Mutating a nanobody against a pyridoxamine 5'-phosphate oxidase family protein

The target, from Thermophilibacter mediterraneus: MSSECVSAQSCIDLLRQIRDVSFATVDESGAPQARIIDIMLAEPGAAIFCTARGKEFYRQLVEDGRVVVTGLTEGFEMIRLQGRAHRLPEDQLGLCEHSGAAAGADATEEARTD

The starting nanobody: QVQLQESGGGLVQAGGSLRLSCAASGNIFNILVRGWYRQAPGKEREFVAGIFDDDLTLYADSVKGRFTISRDNAKNTVYLQMNSLKPEDTAVYYCAVSRGFGARRPEAMDYWGQGTQVTVSS

Structure prediction before any mutation:
Amino acid sequence: MSSECVSAQSCIDLLRQIRDVSFATVDESGAPQARIIDIMLAEPGAAIFCTARGKEFYRQLVEDGRVVVTGLTEGFEMIRLQGRAHRLPEDQLGLCEHSGAAAGADATEEARTD
Amino acid sequence: QVQLQESGGGLVQAGGSLRLSCAASGNIFNILVRGWYRQAPGKEREFVAGIFDDDLTLYADSVKGRFTISRDNAKNTVYLQMNSLKPEDTAVYYCAVSRGFGARRPEAMDYWGQGTQVTVSS
């Protein structure tokens, strides 16, 4: 049967398989910003990633926290997850070895393919 | 699990000053941001000022230069010094804290105080 209905979890799993994906965020002025982030884990409801506390990306998350995550599969399907970031406790998963902060990107609406 | 108690609200003439306080108690471990938000009659709650665990401060454009947020870690208290008050600053002011991201968005806050009324007469 059809695979046209893409769930948030299937997009999270696909973003983890792609690994290096684009995270769009909102800066202080409301302007879009983006960078490539490695998805470390796919959890129920969230794509887990690391960022450094001194980077502007981290500041954009602490101030606003909205994200759009995009990636391209090997089959040239664009995966897009619109969501919000949440912080993880530093010791919860041990994923970010140095000065990193662990975070999850949660979907706020169903993911889409284009 | 976190209790927040605001104080310092009241009635003041335009151009005057007030200092709000918010004492936090309970499980305050890992609080990332402490902030002030306000709600005027008929309007949605909006961000006013925030202070992070690394002392970074943020202000709404409408209060920059007039309001100053600060904290006293020994007392687990955050302050909002409000100078040059205007009638449009009239609102219920809420203290809120979060362990998470999104300080400029009231919906991202984890715990809220009960609010304190600030009224600025012309």

The site spans a target helix (Tyr58, Arg59 and Leu61 to Asp64), strand residues (Arg66, Arg84 to Arg87, and Asp106) and loop residues Arg53 and Gly65. Numbering is sequential along each chain, not by an antibody scheme. Residues belong to the nanobody unless marked as the target's, and CDR1 to CDR3 are its binding loops.

All structures and binding effects here come from prediction, with no laboratory testing. Each round alters the running best, initially the starting nanobody, and is compared with it.

1. What follows from Arg99 to Tyr in CDR3, where the arginine only grazes target Arg87? Predicted binding is essentially unchanged, and the starting design stays. Tyrosine makes the same faint contact, suggesting that this side chain contributes little.

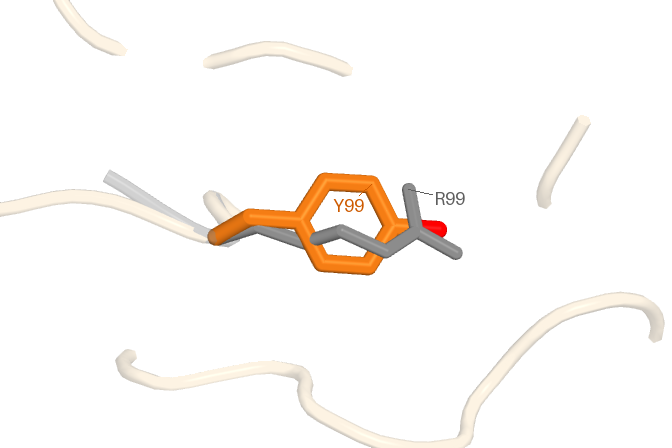
Arg99 to Tyr, with no target residue near enough to draw; close-ups show old side chains in gray, new ones in orange and target residues in blue. In every panel, a dashed line is a polar contact in that particular model; only those that persist from model to model count as bonds in the text.

2. How do Leu58 to Ile, Gly100 to Leu and Phe101 to Ile fare together? In CDR2, Leu58 rests against target Glu63. In CDR3, Gly100 skims target Arg87, while Phe101 nestles among target Tyr58, Leu61, Val62, Ala85, His86, Arg87 and Ala103. Predicted binding is sharply reduced, with no reliable placement of the nanobody. Losing the well-surrounded ring is a plausible cause, though the three mutations cannot be separated.

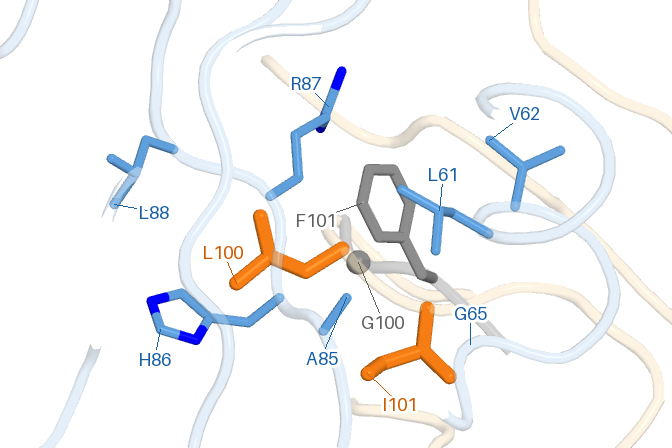
Phe101 to Ile and Gly100 to Leu, overlaid on the earlier pose near target Leu61, Val62 and Ala85 to Leu88.

3. What about Asn30 to Thr, Asp54 to Ser and Phe101 to Trp? Asn30 in CDR1 has a backbone hydrogen bond with target Arg87, Asp54 in CDR2 has no stable contact, and Phe101 lies between the target's helix and strand. The trio greatly reduces predicted binding and leaves the pose uncertain. Tryptophan may be too large, but either other mutation could contribute.

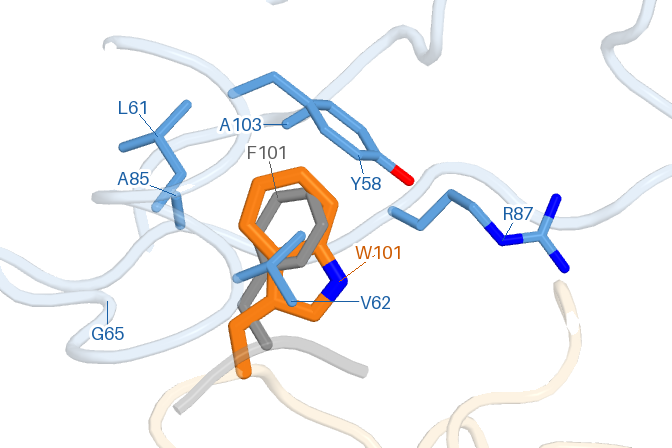
Phe101 to Trp among target Tyr58, Leu61, Val62, Ala85 and Arg87.

4. What does Gly102 to Ser do in CDR3, where glycine's backbone hydrogen-bonds to the backbones of target Leu61 and Val62? Predicted binding is severely reduced, and no dependable complex emerges. Glycine probably permits a close approach or a backbone bend that serine cannot match.

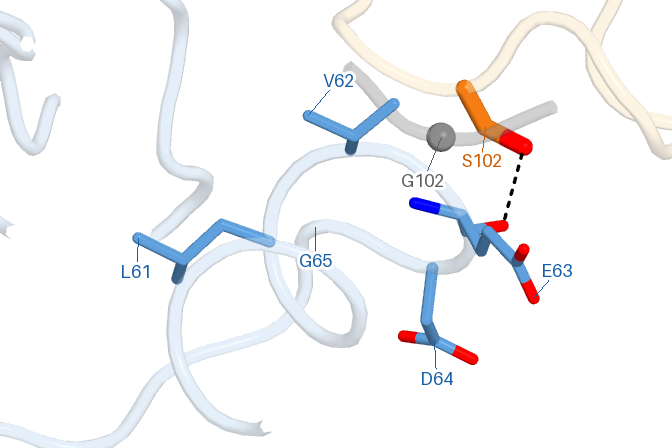
Gly102 to Ser beside target Leu61 to Gly65.

5. How does Arg104 to Lys compare, given that this CDR3 arginine holds target Glu63 by a backbone hydrogen bond and a salt bridge? Predicted binding is improved, and this becomes the running best. Lysine keeps both links and also lies against the glutamate. Elsewhere, Asp54 gains a salt bridge to target Arg87, while Gly102 loses its bond to target Leu61. The slimmer positive side chain may let the nanobody settle more favorably.

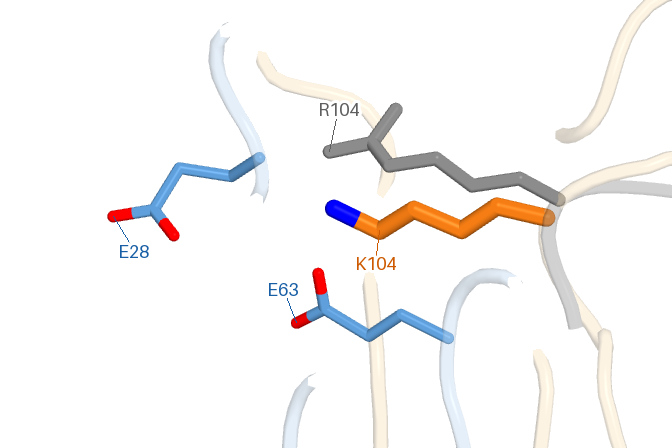
Arg104 to Lys with target Glu28 and Glu63.

6. What happens with Leu58 to Ile alone, now that the leucine just brushes target Val62 and Glu63? This mutation reduces predicted binding. Isoleucine brushes the same pair, so the contacts offer no explanation.

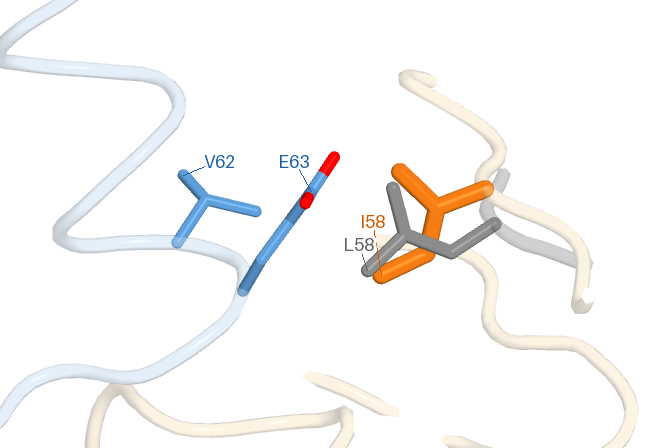
Leu58 to Ile beside target Val62 and Glu63.

7. What comes of Val33 to Ile, at a CDR1 position with no lasting target contact? Predicted binding is reduced. Isoleucine just reaches target Val62, but Leu56 loses its contact with that residue and Asp54 loses its salt bridge to target Arg87. The extra carbon may nudge CDR2 out of place.

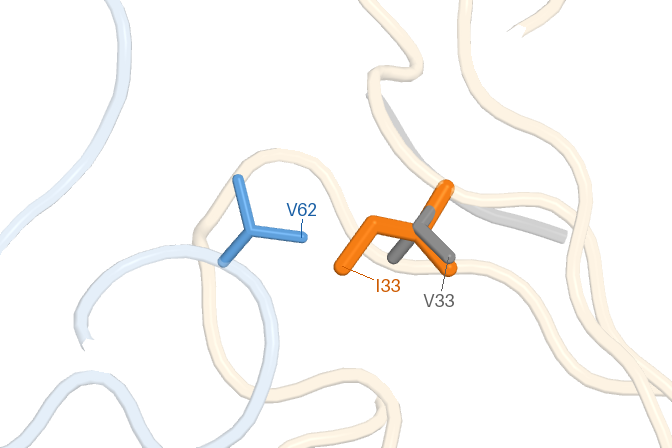
Val33 to Ile near target Val62.

8. What is the effect of Asp53 to Phe in CDR2, where the aspartate forms a salt bridge with target Arg87? Predicted binding is much reduced, and the model cannot settle on a pose. Removing an acid near the arginine while inserting a bulky ring likely disrupts this polar patch.

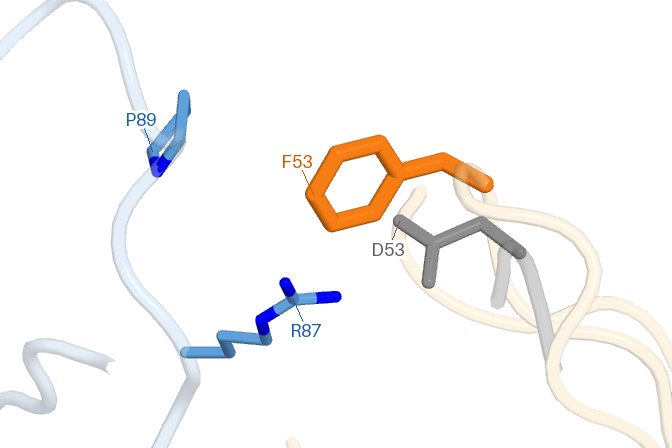
Asp53 to Phe near target Arg87 and Pro89.

9. How does Ala103 to Met fare in CDR3, where alanine's backbone bonds to the backbones of target Val62 and Glu63? The result is reduced predicted binding. Methionine keeps those bonds but adds no contact, and Asp54 loses its salt bridge to target Arg87. The longer side chain may shift the fit without offering anything in return.

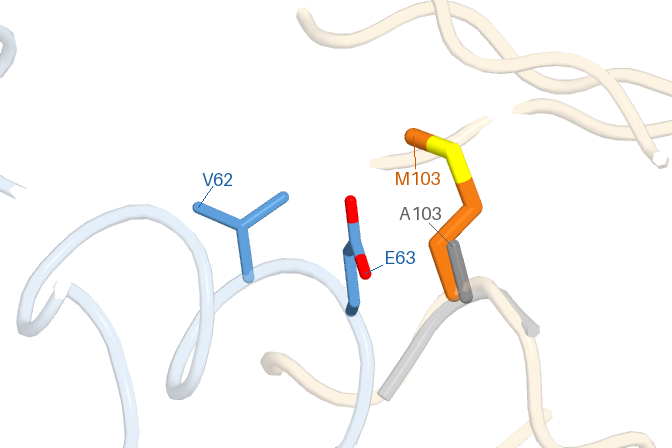
Ala103 to Met beside target Val62 and Glu63.

10. What about Ala108 to Trp, at a CDR3 residue whose backbone hydrogen-bonds to target Arg84? Predicted binding is heavily reduced, with no trustworthy pose. The large ring may crowd the target or reshape the loop.

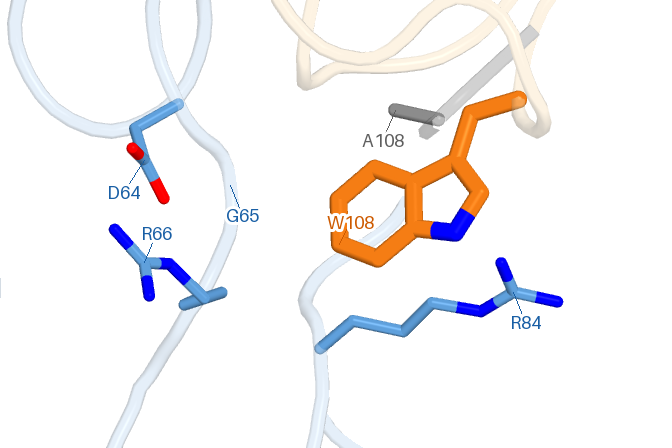
Ala108 to Trp near target Asp64, Gly65, Arg66 and Arg84.

11. What do Leu58 to Val, Arg99 to Tyr and Phe101 to Tyr do together? Leu58 skims target Val62 and Glu63, and Arg99 skims target His86. Phe101 sits in its pocket, its backbone now bonded to target Arg84 and Ala85. Predicted binding is greatly reduced. Val58 leans on target Glu63, Tyr99 makes no stable contact, and Tyr101 keeps the pocket contacts but loses the bond to target Ala85. Since Tyr99 was neutral in round 1, suspicion falls on the added hydroxyl at 101 or the shorter side chain at 58.

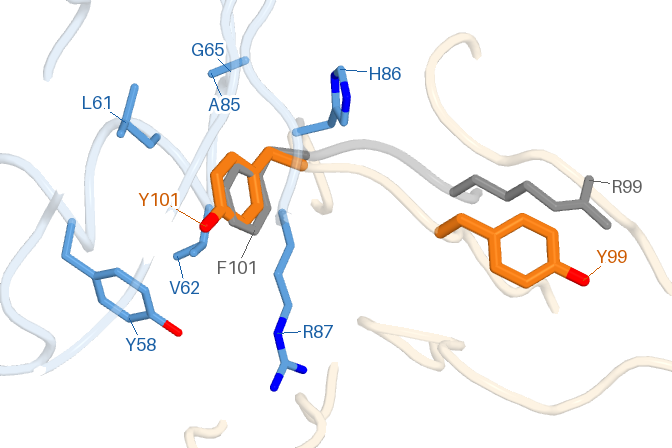
Phe101 to Tyr and Arg99 to Tyr, with target Tyr58, Leu61, Val62 and Ala85 to Arg87.

12. What follows from Asp54 to Tyr, Ser98 to Pro and Phe101 to Thr? Asp54 forms salt bridges with target Arg53 and Arg87, Ser98 in CDR3 hydrogen-bonds to target Arg84, and Phe101 occupies the pocket. The combination sharply reduces predicted binding, and no clear pose remains. It removes a charge, a hydroxyl and a ring, any of which might matter.

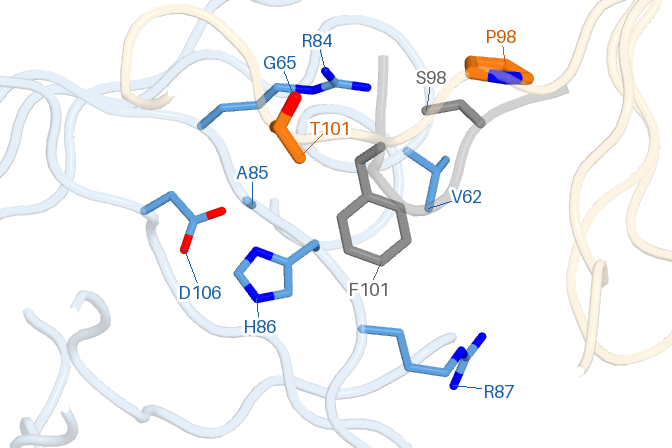
Phe101 to Thr and Ser98 to Pro, overlaid on the earlier pose near target Val62, Arg84 to Arg87 and Asp106.

13. What does Asp54 to Ser do alone, at the residue bridging target Arg53 and Arg87? Predicted binding is strongly reduced, and the nanobody cannot be placed reliably. Serine is small and polar but neutral, so the negative charge is probably what counts. Its loss may also have contributed in rounds 3 and 12.

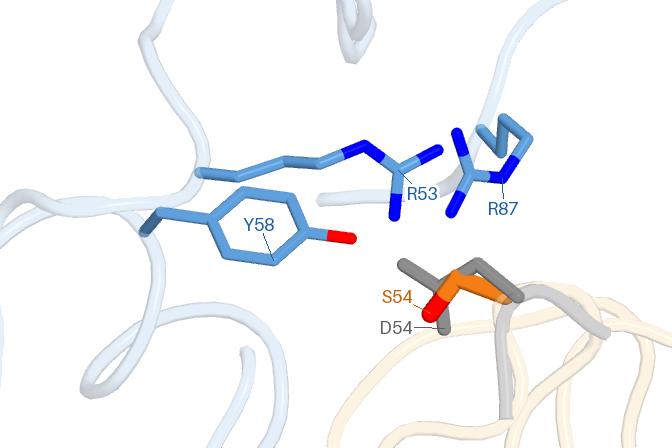
Asp54 to Ser, overlaid on the earlier pose near target Arg53, Tyr58 and Arg87.

14. How do Phe52 to Glu, Asp53 to Asn and Gly100 to Tyr fare? In CDR2, Phe52 rests on target Val62 and Asp53 pairs with target Arg87, while Gly100 lightly touches target Arg84, Ala85 and His86. Together they improve predicted binding, and all three enter the running best. Glu52 still meets target Val62, hydrogen-bonds to target Tyr58 and takes over the salt bridge to target Arg87, which Asn53 only grazes. Tyr100 lies across target Arg84, His86 and Asp106, hydrogen-bonding to the last. The relocated acid and the new ring both look useful, but neither is tested alone.

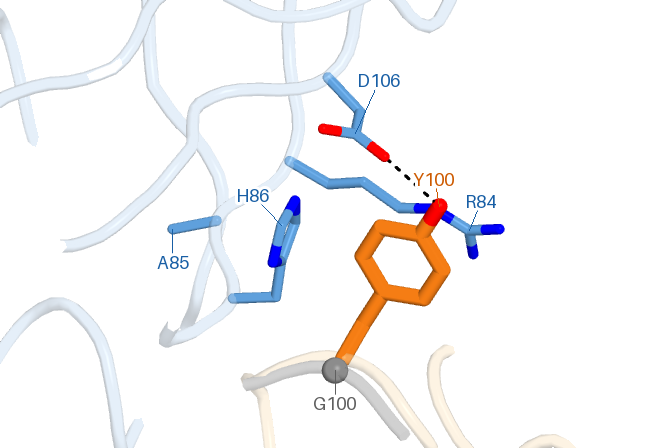
Gly100 to Tyr with target Arg84, Ala85, His86 and Asp106.

15. What comes of Glu52 to Phe, Leu58 to His and Asp110 to Lys? Glu52 engages target Tyr58, Val62 and Arg87, Leu58 sits against target Val62 and Glu63, and Asp110 in CDR3 just reaches target Arg84. Predicted binding is far reduced, with the pose in doubt. Neither 52 nor 53 now offers target Arg87 an acid, and Lys110 may repel target Arg84, but the blame cannot be divided.

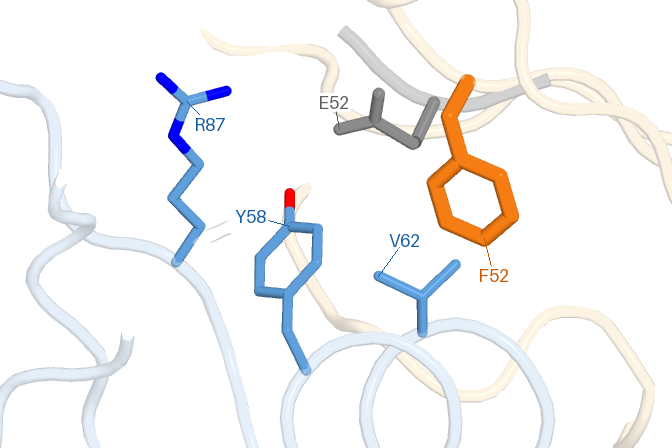
Glu52 to Phe near target Tyr58, Val62 and Arg87.

16. What about Leu58 to Lys, replacing the leucine against target Val62 and Glu63? Predicted binding is severely reduced, and no convincing pose appears despite the nearby acid. Since isoleucine also did worse, leucine's particular shape may matter as well as its nonpolar character.

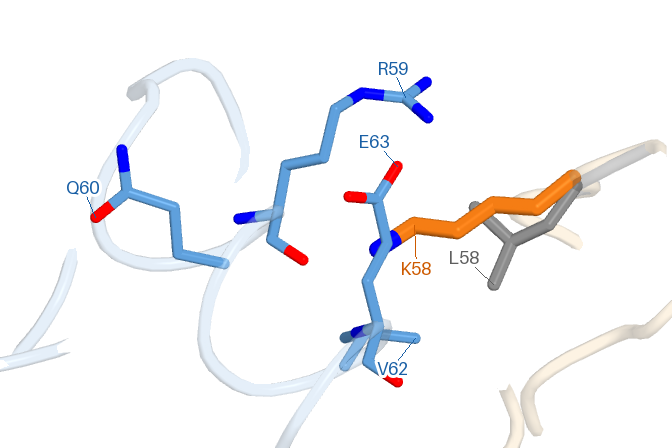
Leu58 to Lys, overlaid on the earlier pose near target Arg59, Val62 and Glu63.

17. What happens with Asp110 to Phe, where the aspartate has only a faint contact with target Arg84? This greatly reduces predicted binding and leaves the placement unresolved. So light a contact hardly explains it, although the acid may offset the arginine's charge or support CDR3's shape.

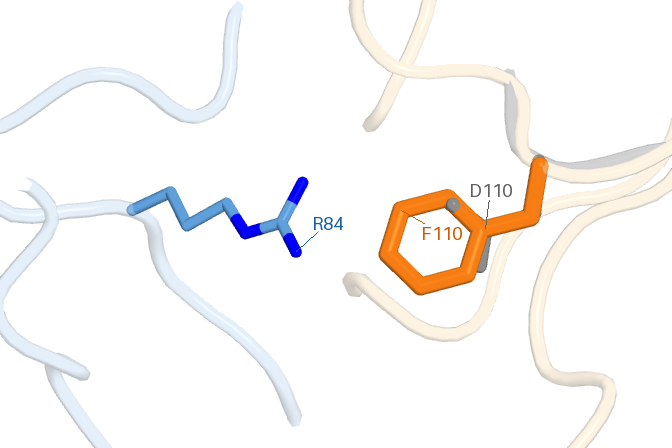
Asp110 to Phe, overlaid on the earlier pose near target Arg84.

18. What does Glu52 to His do, given glutamate's links to target Tyr58, Val62 and Arg87? Predicted binding is markedly reduced. Histidine retains only the contact with target Val62. Asp54 shifts its packing from target Arg53 to Arg87, Phe101 loses touch with target Tyr58, and Ala108 gains a backbone bond to target Arg84. With Asn53 neutral, the acid at 52 appears important.

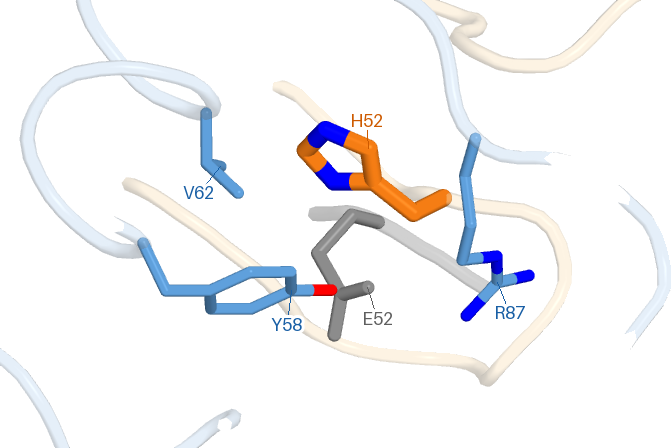
Glu52 to His with target Tyr58, Val62 and Arg87.

19. How do Arg99 to Ile, Phe101 to Lys and Gly102 to Ser fare? Arg99 grazes target His86, Phe101 fills the pocket, and Gly102 bonds to the backbone of target Val62. Predicted binding is drastically reduced, without a credible pose. Ser102 was damaging alone in round 4, and a charge in the largely nonpolar pocket may add to the harm.

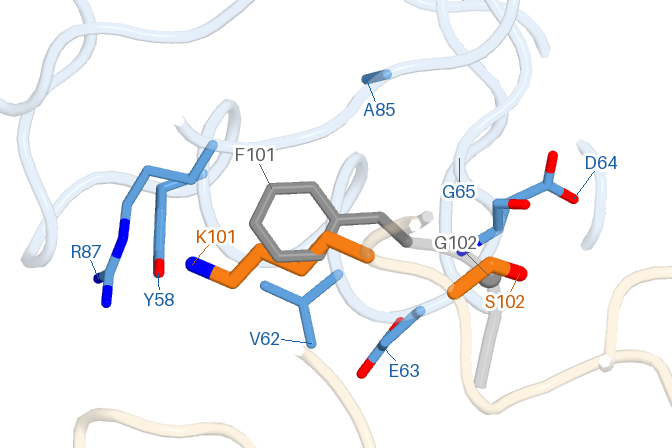
Phe101 to Lys and Gly102 to Ser, overlaid on the earlier pose near target Tyr58, Val62 to Gly65, Ala85 and Arg87.

The best design overall comes from round 14 and carries Phe52 to Glu, Asp53 to Asn, Gly100 to Tyr and Arg104 to Lys. Its predicted binding is greatly improved over the start, with moderate confidence in the modelled interface.

Its sequence: QVQLQESGGGLVQAGGSLRLSCAASGNIFNILVRGWYRQAPGKEREFVAGIENDDLTLYADSVKGRFTISRDNAKNTVYLQMNSLKPEDTAVYYCAVSRYFGAKRPEAMDYWGQGTQVTVSS

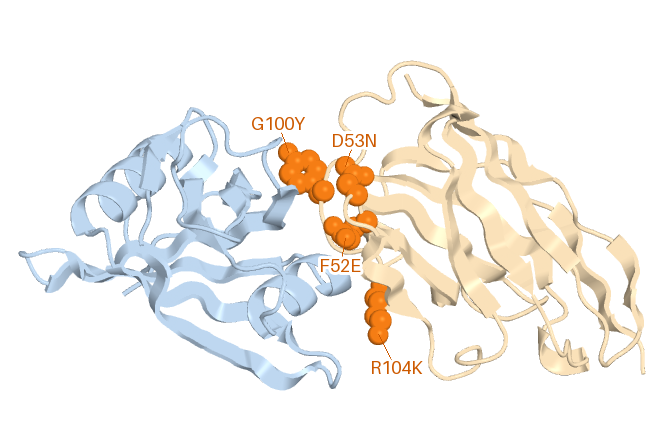
The final complex, with the target in pale blue, the nanobody in pale orange and side chains that differ from the start as orange spheres.

For this target, the predictions favor a CDR3 that fits between helix and strand. Phe101 fills the pocket, and every variant replacing it does far worse, though always alongside other mutations. Gly102, Ala103 and Lys104 bond to the helix backbone, with lysine also pairing with target Glu63. Tyr100 covers the strand surface around target His86, and Arg105, never varied, forms a salt bridge with target Asp64.

In CDR2, the predictions favor acids at 52 and 54 facing target Arg87 and Arg53, and leucine at 58 against target Val62. They disfavor removing those acids, adding a side chain at 102, enlarging 33, 103 or 108, and placing phenylalanine at 53 or 110.